Scientist: The target is a bacterial acylphosphatase, with this sequence: MPGRVRKRFIISGIVQGVGFRYYALKTALRFNIVGKVANASDESVIVEAEGMPEQVEEFSVFLRKGPLGSFVENVEEKDIEVTGENGFRIVSHMDM

The starting design is an 84-residue minibinder: LLKKYLKKFDKFFEKYSDELNVYPDFPPEIEDLSNVPKLTKKDLKQMKRYFERLRANPEVSEKIKKFMPDEDFDEFLKALETGN

A model of the two together, with the target as the first chain:
């Protein structure tokens, strides 16, 4: 686990109902990112991403672009504790 | 009826997601499309809005027409509305 980082991204804009969660899942697989993504009740999308710093940065670039039909207005990011979990999942909610 | 059309869209997304930058927007309880009978009214409403948005995009709609005629798409949207 040395050298890995974990970040939480809170993505606002036109980001729910546009395939954002599956976009994040496919992008995470591409960059060897583990973590999770959920729709939040305030209409944002919340992503936790864990991996090597360079790959997490590449992943964040894609989150700011989004899938067709989305409009990313803002992305807030915060460093959080590495968990060592495996895989990337879409979940029904995320405690924040 | 929903299961039939969702299987066609699974193949559509497999072929076109990266090319068009479009991705499914399904509830997380759907691990694969065999779980369609468990969809709530809320899920169906959200799915209908999503597919209507896809149809409204000319480039996406053009590719969807290669997978199904407009009549089948209309039937699919009606099935989402009724929960069939």
């Amino acid at each position: 686990m040395p050298g890995r980082v974990r970040k939480r991204f809170i993505i606002s804009g036109i980001v729910q109902g546009v395939g954002f969660r599956y976009y994040a899942l496919k992008t995470a697989l591409r960059f060897n990112i583990v973590g999770k993504v959920a729709n939040a009740s305030d209409e944002s999308v919340i992503v936790e991403a864990e991996g090597m710093p360079e790959q997490v940065e590449e992943f964040s670039v894609f989150l700011r672009k989004g899938p067709l039909g989305s409009f990313v207005e803002n992305v807030e990011e915060k460093d959080i504790e590495v968990t060592g979990e495996n895989g990337f999942r879409i979940v029904s909610h995320m405690d924040m | 009826l929903l299961k039939k059309y969702l299987k066609k869209f699974d193949k559509f997304f497999e072929k076109y997601s990266d090319e068009l930058n479009v991705y499914p927007d399904f509830p997380p309880e759907i691990e694969d499309l065999s779980n369609v009978p468990k969809l709530t009214k809320k899920d169906l409403k959200q799915m209908k809005r999503y597919f209507e948005r896809l149809r409204a995009n000319p480039e996406v709609s053009e590719k969807i027409k290669k997978f199904m005629p407009d009549e089948d798409f209309d039937e699919f949207l009606k099935a989402l509305e009724t929960g069939n």

Where do they meet?

Colleague: Mostly along one binder loop, from Asn21 to Pro28. It lies across the target's Gly17 to Gly19 loop and the helix carrying Arg21, Tyr22, Tyr23 and Lys26, reaching target Gly66 to Leu68 at one end and Ile90 to Ser92 at the other. All structures and outcomes here are computed predictions, not measurements.

Scientist: Would you keep the N21H mutant or drop it?

Colleague: Drop it; predicted binding suffers badly. Binder Asn21 hydrogen-bonds to the backbone of target Gly66 and rests against Pro67. Histidine loses both contacts, keeping only the main-chain bond to target Leu68, so its ring probably fits this turn less well than the small amide. The starting design remains the current lead.

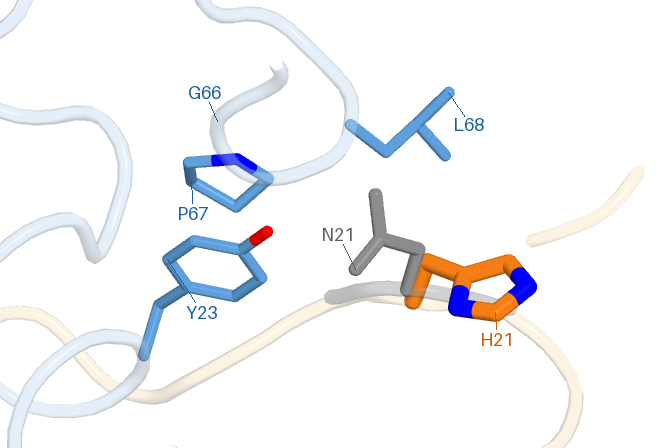
N21H beside target Tyr23, Gly66, Pro67 and Leu68, with the old side chain gray, the new one orange and target residues blue. Dashes in these pictures mark polar contacts in a single prediction; the text follows the consensus of the predictions, so the two can differ.

Scientist: Is binding to the target worse or better with E29D?

Colleague: Neither; it is predicted to be about the same. Glu29, in the binder loop, only grazes target Ser92, and the shorter aspartate makes no lasting contact. There seems to be little to lose, and the edit is not carried forward.

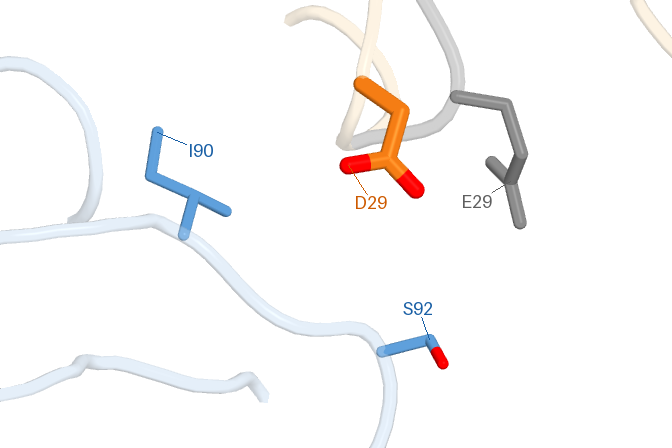
E29D with target Ile90 and Ser92.

Scientist: Characterise the binding outcome of L20K.

Colleague: Impaired binding in the prediction, so it is dropped. Leucine and lysine alike only brush target Leu68 from the binder's first helix. However, binder Val22 loses its contact with Leu68 while binder Glu59 gains one, which suggests an indirect disturbance of the loop.

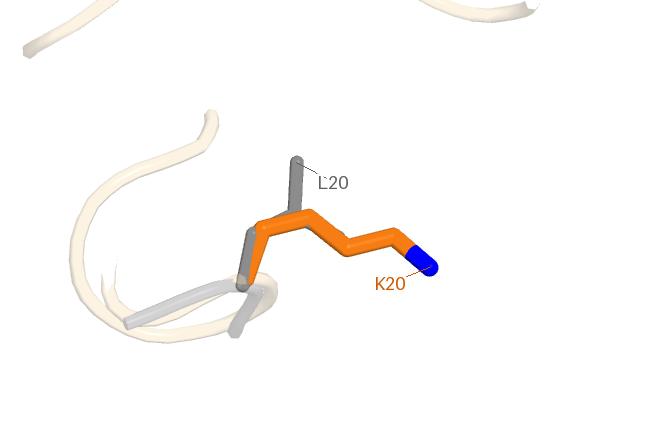
L20K, with no target residue close enough to be drawn.

Scientist: What verdict would you give Y23R?

Colleague: Very unfavourable; predicted binding falls sharply. Binder Tyr23 nestles among target Gly19, Tyr22, Tyr23, Lys26 and Pro67. The mutant cannot be placed reliably on the target. A flexible, positive side chain is plausibly a poor substitute for an aromatic ring here, especially beside a lysine.

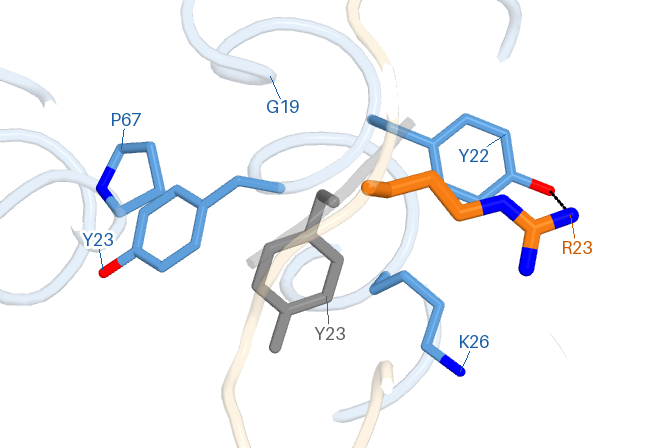
Y23R among target Gly19, Tyr22, Tyr23, Lys26 and Pro67.

Scientist: Briefly: S34D+K66E and binding?

Colleague: The pair improves predicted binding, and this mutant becomes the current lead. Neither binder position, 34 in a loop or 66 in the third helix, holds a target contact before or after, and binder Pro28 loses touch with target Ile90. The contacts don't explain the gain. The added negative charge might matter, but neither edit can be credited alone.

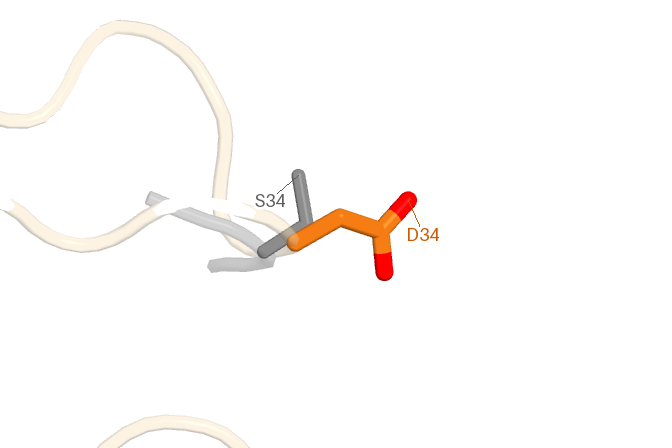
S34D, with no target residue near enough to show.

Scientist: Does N21S+P24W retain, exceed or fall short of the current lead's binding?

Colleague: It is predicted to fall far short, with no dependable binding arrangement. In the current lead, binder Asn21 engages target Gly66 to Leu68, and binder Pro24 leans on target Tyr22. Serine may be too short or tryptophan too bulky, but their effects can't be separated.

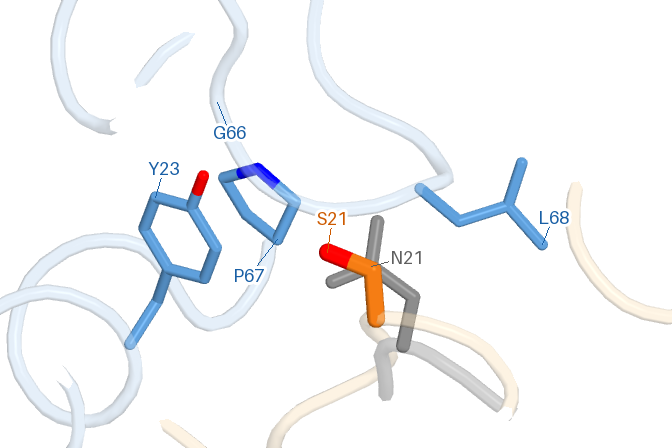
N21S with target Tyr23, Gly66, Pro67 and Leu68.

Scientist: Would you keep L20F+Y23M or drop it?

Colleague: Drop it; modelled binding suffers greatly, and the binder's placement becomes uncertain. Binder Leu20 only skims target Leu68, whereas binder Tyr23 sits between the target's helix and neighbouring loops. Losing that ring is the likelier cause, though the new phenylalanine may contribute.

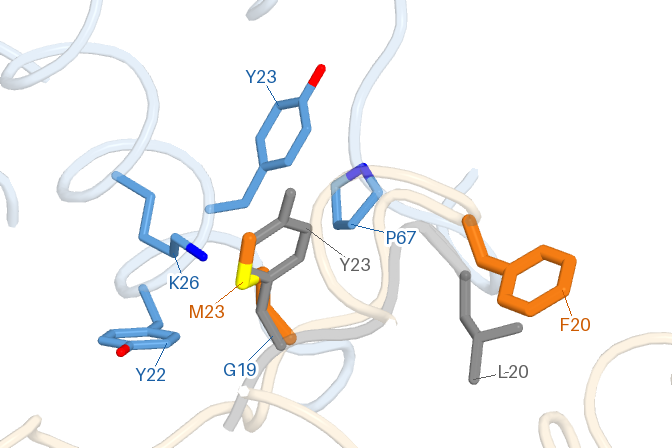
L20F+Y23M with target Gly19, Tyr22, Tyr23, Lys26 and Pro67.

Scientist: Is binding worse or better with R53V?

Colleague: Neither; the prediction hardly moves, and the current lead stands. Arg53, in the binder's second helix, hydrogen-bonds to the backbone of target Gly17, which valine's side chain cannot do. Other changes may compensate: binder Asp25 trades its bond to target Gly19 for bonds to the Gly17 and Val18 backbone, and binder Gln46 settles against Gly17.

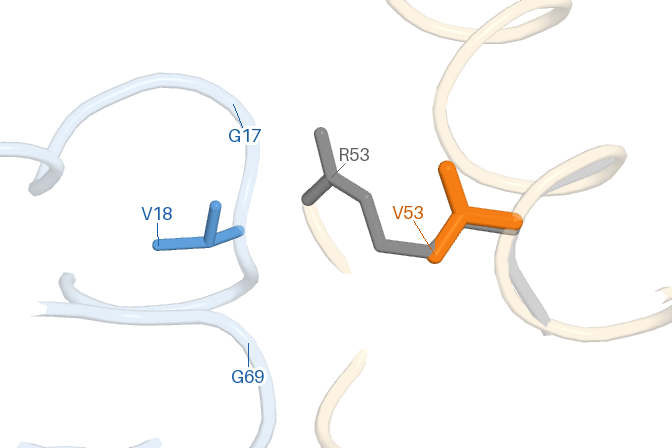
R53V with target Gly17, Val18 and Gly69.

Scientist: How would you characterise the outcome of F26L?

Colleague: Improved binding, as computed, so it joins S34D+K66E in the current lead. Like phenylalanine, leucine lies against target Tyr22 and bonds through its backbone to target Arg21. Next door, binder Asp25 gains hydrogen bonds to the backbone of target Gly17 and Val18. The smaller hydrophobic side chain may let the loop seat more closely.

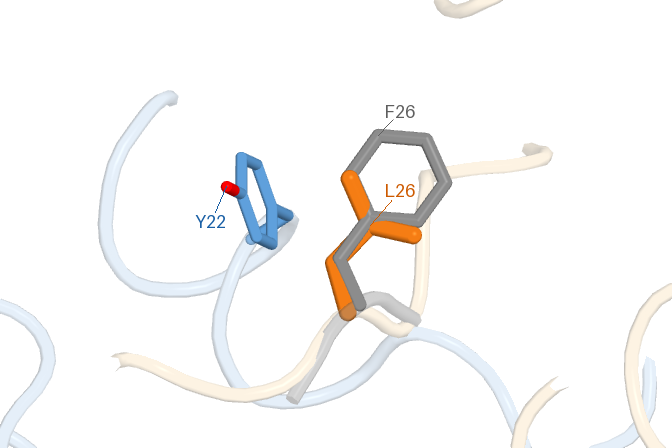
F26L beside target Tyr22.

Scientist: What is your verdict on P24T?

Colleague: Unfavourable; predicted binding goes down. Threonine still meets target Tyr22, but the surrounding loop contacts shift. Binder Asp25 loses its bond to target Val18, the binder Leu26 backbone switches from target Arg21 to Tyr22, and binder Pro28 leaves target Val91. Proline's rigidity probably keeps its neighbours aligned.

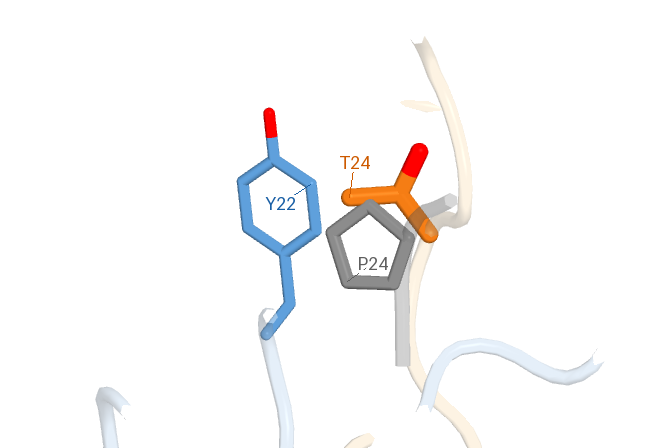
P24T beside target Tyr22.

Scientist: Briefly: V22N and binding?

Colleague: It severely impairs predicted binding. Val22, in the binder loop, makes a hydrophobic contact with target Leu68, and the mutant has no trustworthy docked position. A polar amide is presumably a poor partner for that leucine.

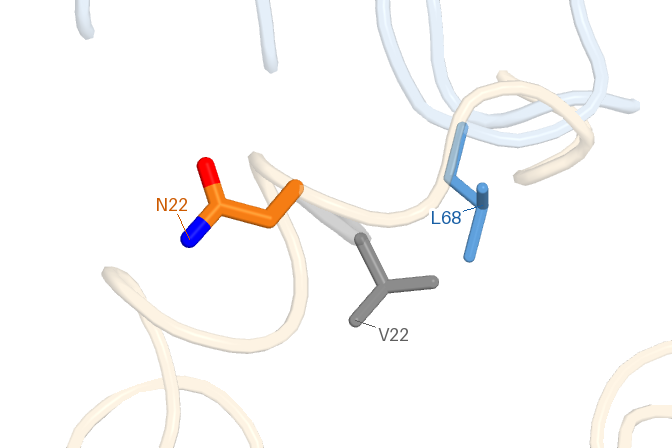
V22N laid onto the earlier design's pose, beside target Leu68.

Scientist: Does Y23I+P24S retain, exceed or fall short of the current lead?

Colleague: It falls far short in computed binding, and its contacts can't be assigned with confidence. The edits remove both the binder's central aromatic ring and the proline against target Tyr22. Lost packing, a looser loop or both could be responsible.

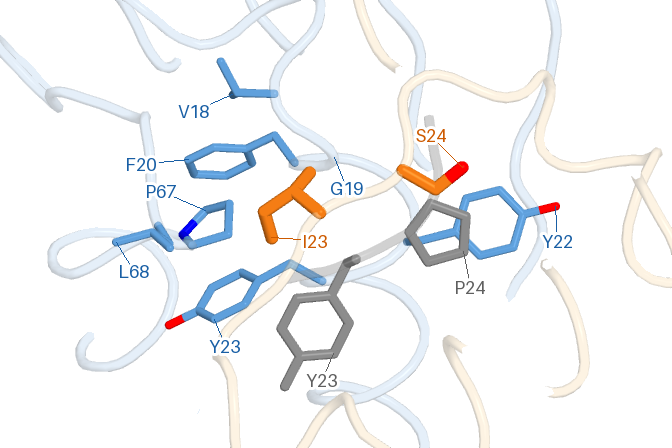
Y23I+P24S laid onto the earlier design's pose, with target residues including Gly19, Tyr22, Tyr23 and Pro67.

Scientist: Would you keep Y50H or drop it?

Colleague: Keep it; predicted binding improves, making this the current lead. Tyr50, in the binder's second helix, only grazes target Gly17 to Gly19. Histidine hydrogen-bonds to the backbone of target Gly17 and fits against Val18, while binder Glu29 gains a bond to target Ser92. The compact polar ring seems better matched to this stretch of backbone.

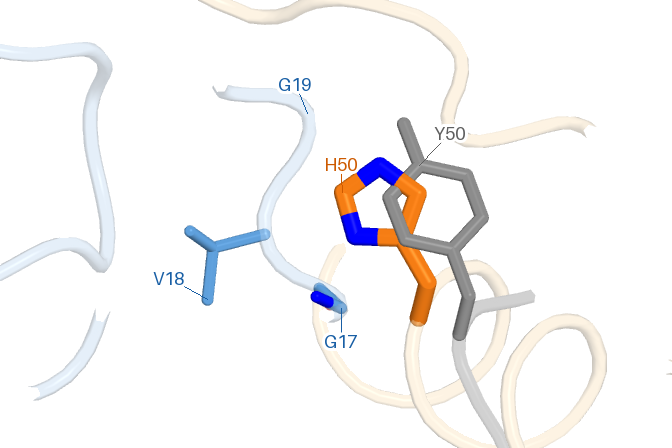
Y50H with target Gly17, Val18 and Gly19.

Scientist: Is binding worse or better with P28V?

Colleague: Much worse, by prediction. Binder Pro28 rests on the target's Ile90 to Ser92 stretch. Valine gives that up and bonds through its backbone to target Tyr22, as does binder Ile30. Binder Asp25 loses its bonds to target Gly17 and Val18, and binder Glu29 its bond to target Ser92. The loop apparently rearranges without this proline.

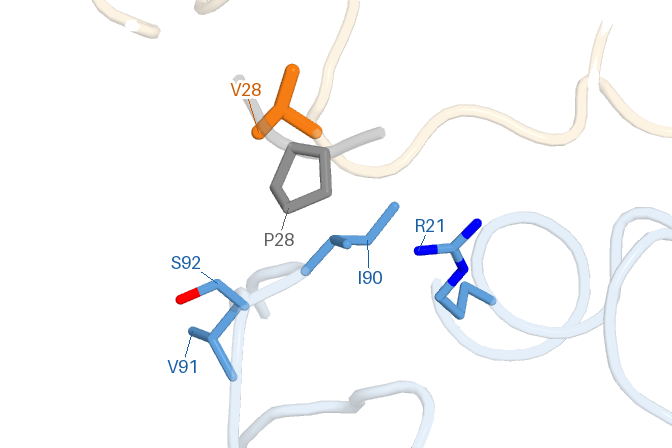
P28V with target Arg21, Ile90, Val91 and Ser92.

Scientist: Characterise the binding outcome of P24Y.

Colleague: Strongly impaired binding is expected. Tyrosine keeps the contact with target Tyr22, binder Glu29 loses its bond to target Ser92, and binder Arg53 gains one to target Gly17. These modest shifts don't explain so large a drop. As with threonine, the missing feature may be proline's restraint on the backbone.

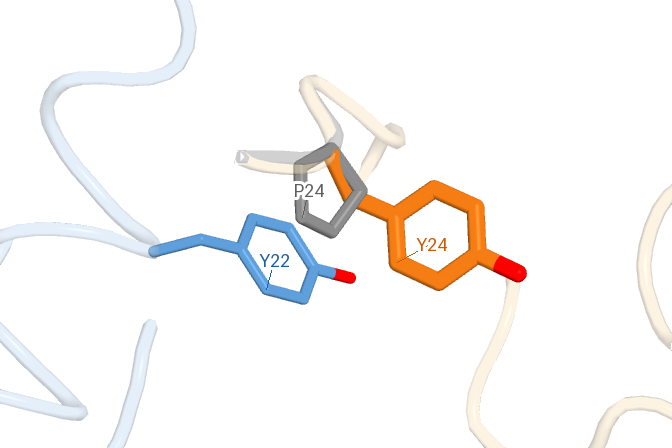
P24Y beside target Tyr22.

Scientist: What verdict would you give N21S+D25Q?

Colleague: Very unfavourable; computed binding drops steeply, and no reliable complex emerges. Binder Asp25 hydrogen-bonds to the target backbone from Gly17 to Gly19 and forms a salt bridge with target Arg21. Longer, neutral glutamine probably suits that spot poorly, but binder Asn21 is replaced too, so the cause is unresolved.

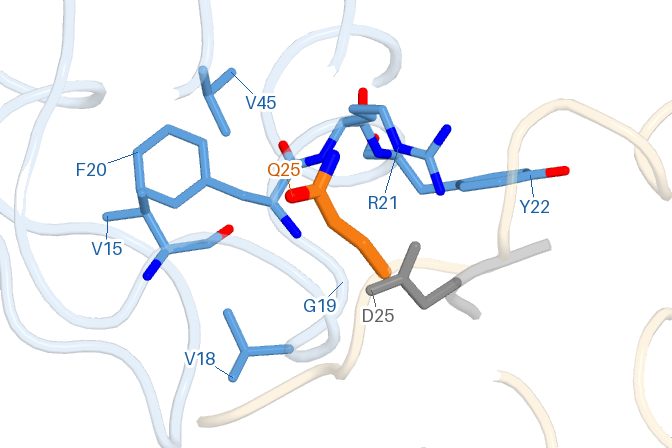
D25Q laid onto the earlier design's pose, with target residues including Val18, Gly19 and Arg21.

Scientist: Briefly: N21F and binding?

Colleague: It impairs predicted binding and is dropped. Like histidine, phenylalanine keeps the main-chain bond to target Leu68 but loses the Gly66 hydrogen bond and the Pro67 contact. Both results suggest that asparagine's side chain matters here.

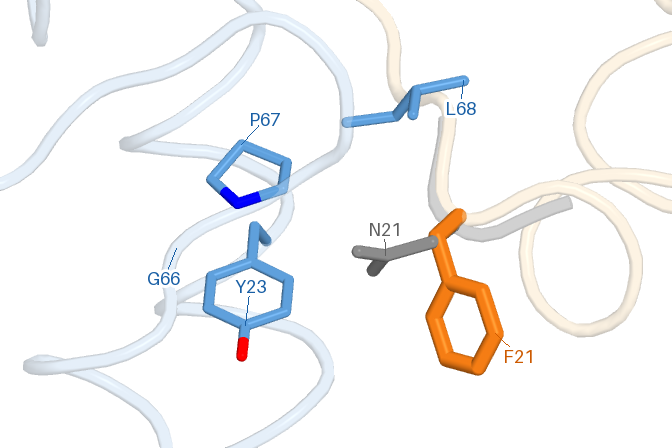
N21F with target Tyr23, Gly66, Pro67 and Leu68.

Scientist: Which design comes out best overall?

Colleague: The one carrying F26L+S34D+Y50H+K66E. It is predicted to bind far better than the start, with a confidently modelled interface. Its sequence is: LLKKYLKKFDKFFEKYSDELNVYPDLPPEIEDLDNVPKLTKKDLKQMKRHFERLRANPEVSEKIKEFMPDEDFDEFLKALETGN

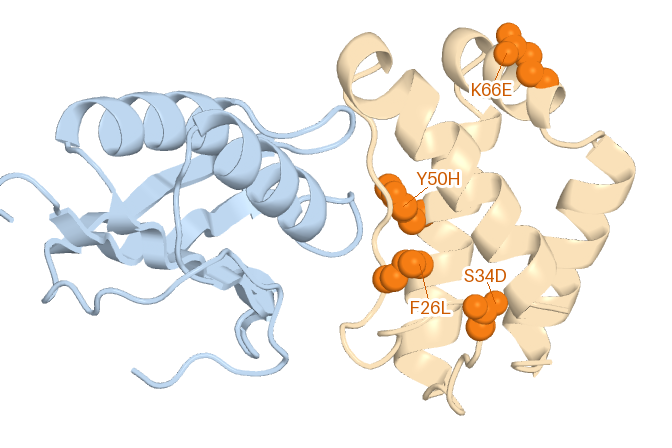
The whole final complex, with the target pale blue, the binder pale orange and side chains that differ from the start as orange spheres.

Scientist: So what does this target want from a binder?

Colleague: The predictions favour a well-shaped loop that combines hydrophobic packing with hydrogen bonds to the target's backbone. On the binder, that means a small amide at 21 for target Gly66, a hydrophobic residue at 22 for target Leu68, and tyrosine at 23 between the target's helix and Pro67. Prolines at binder positions 24 and 28 appear to hold the shape. Binder Asp25 looks well suited to the target's Gly17 to Gly19 backbone and Arg21, although no mutant changes it alone.

They also favour leucine over phenylalanine at binder position 26, against target Tyr22, and histidine over tyrosine at 50, beside target Gly17. The acidic pair at binder positions 34 and 66 helps for reasons the contacts don't reveal, while 29 and 53 tolerate the edits tried. They argue against rings at binder position 21, lysine at 20, a polar amide at 22, losing the aromatic ring at 23, and replacing either proline, even when the replacement still touches the target.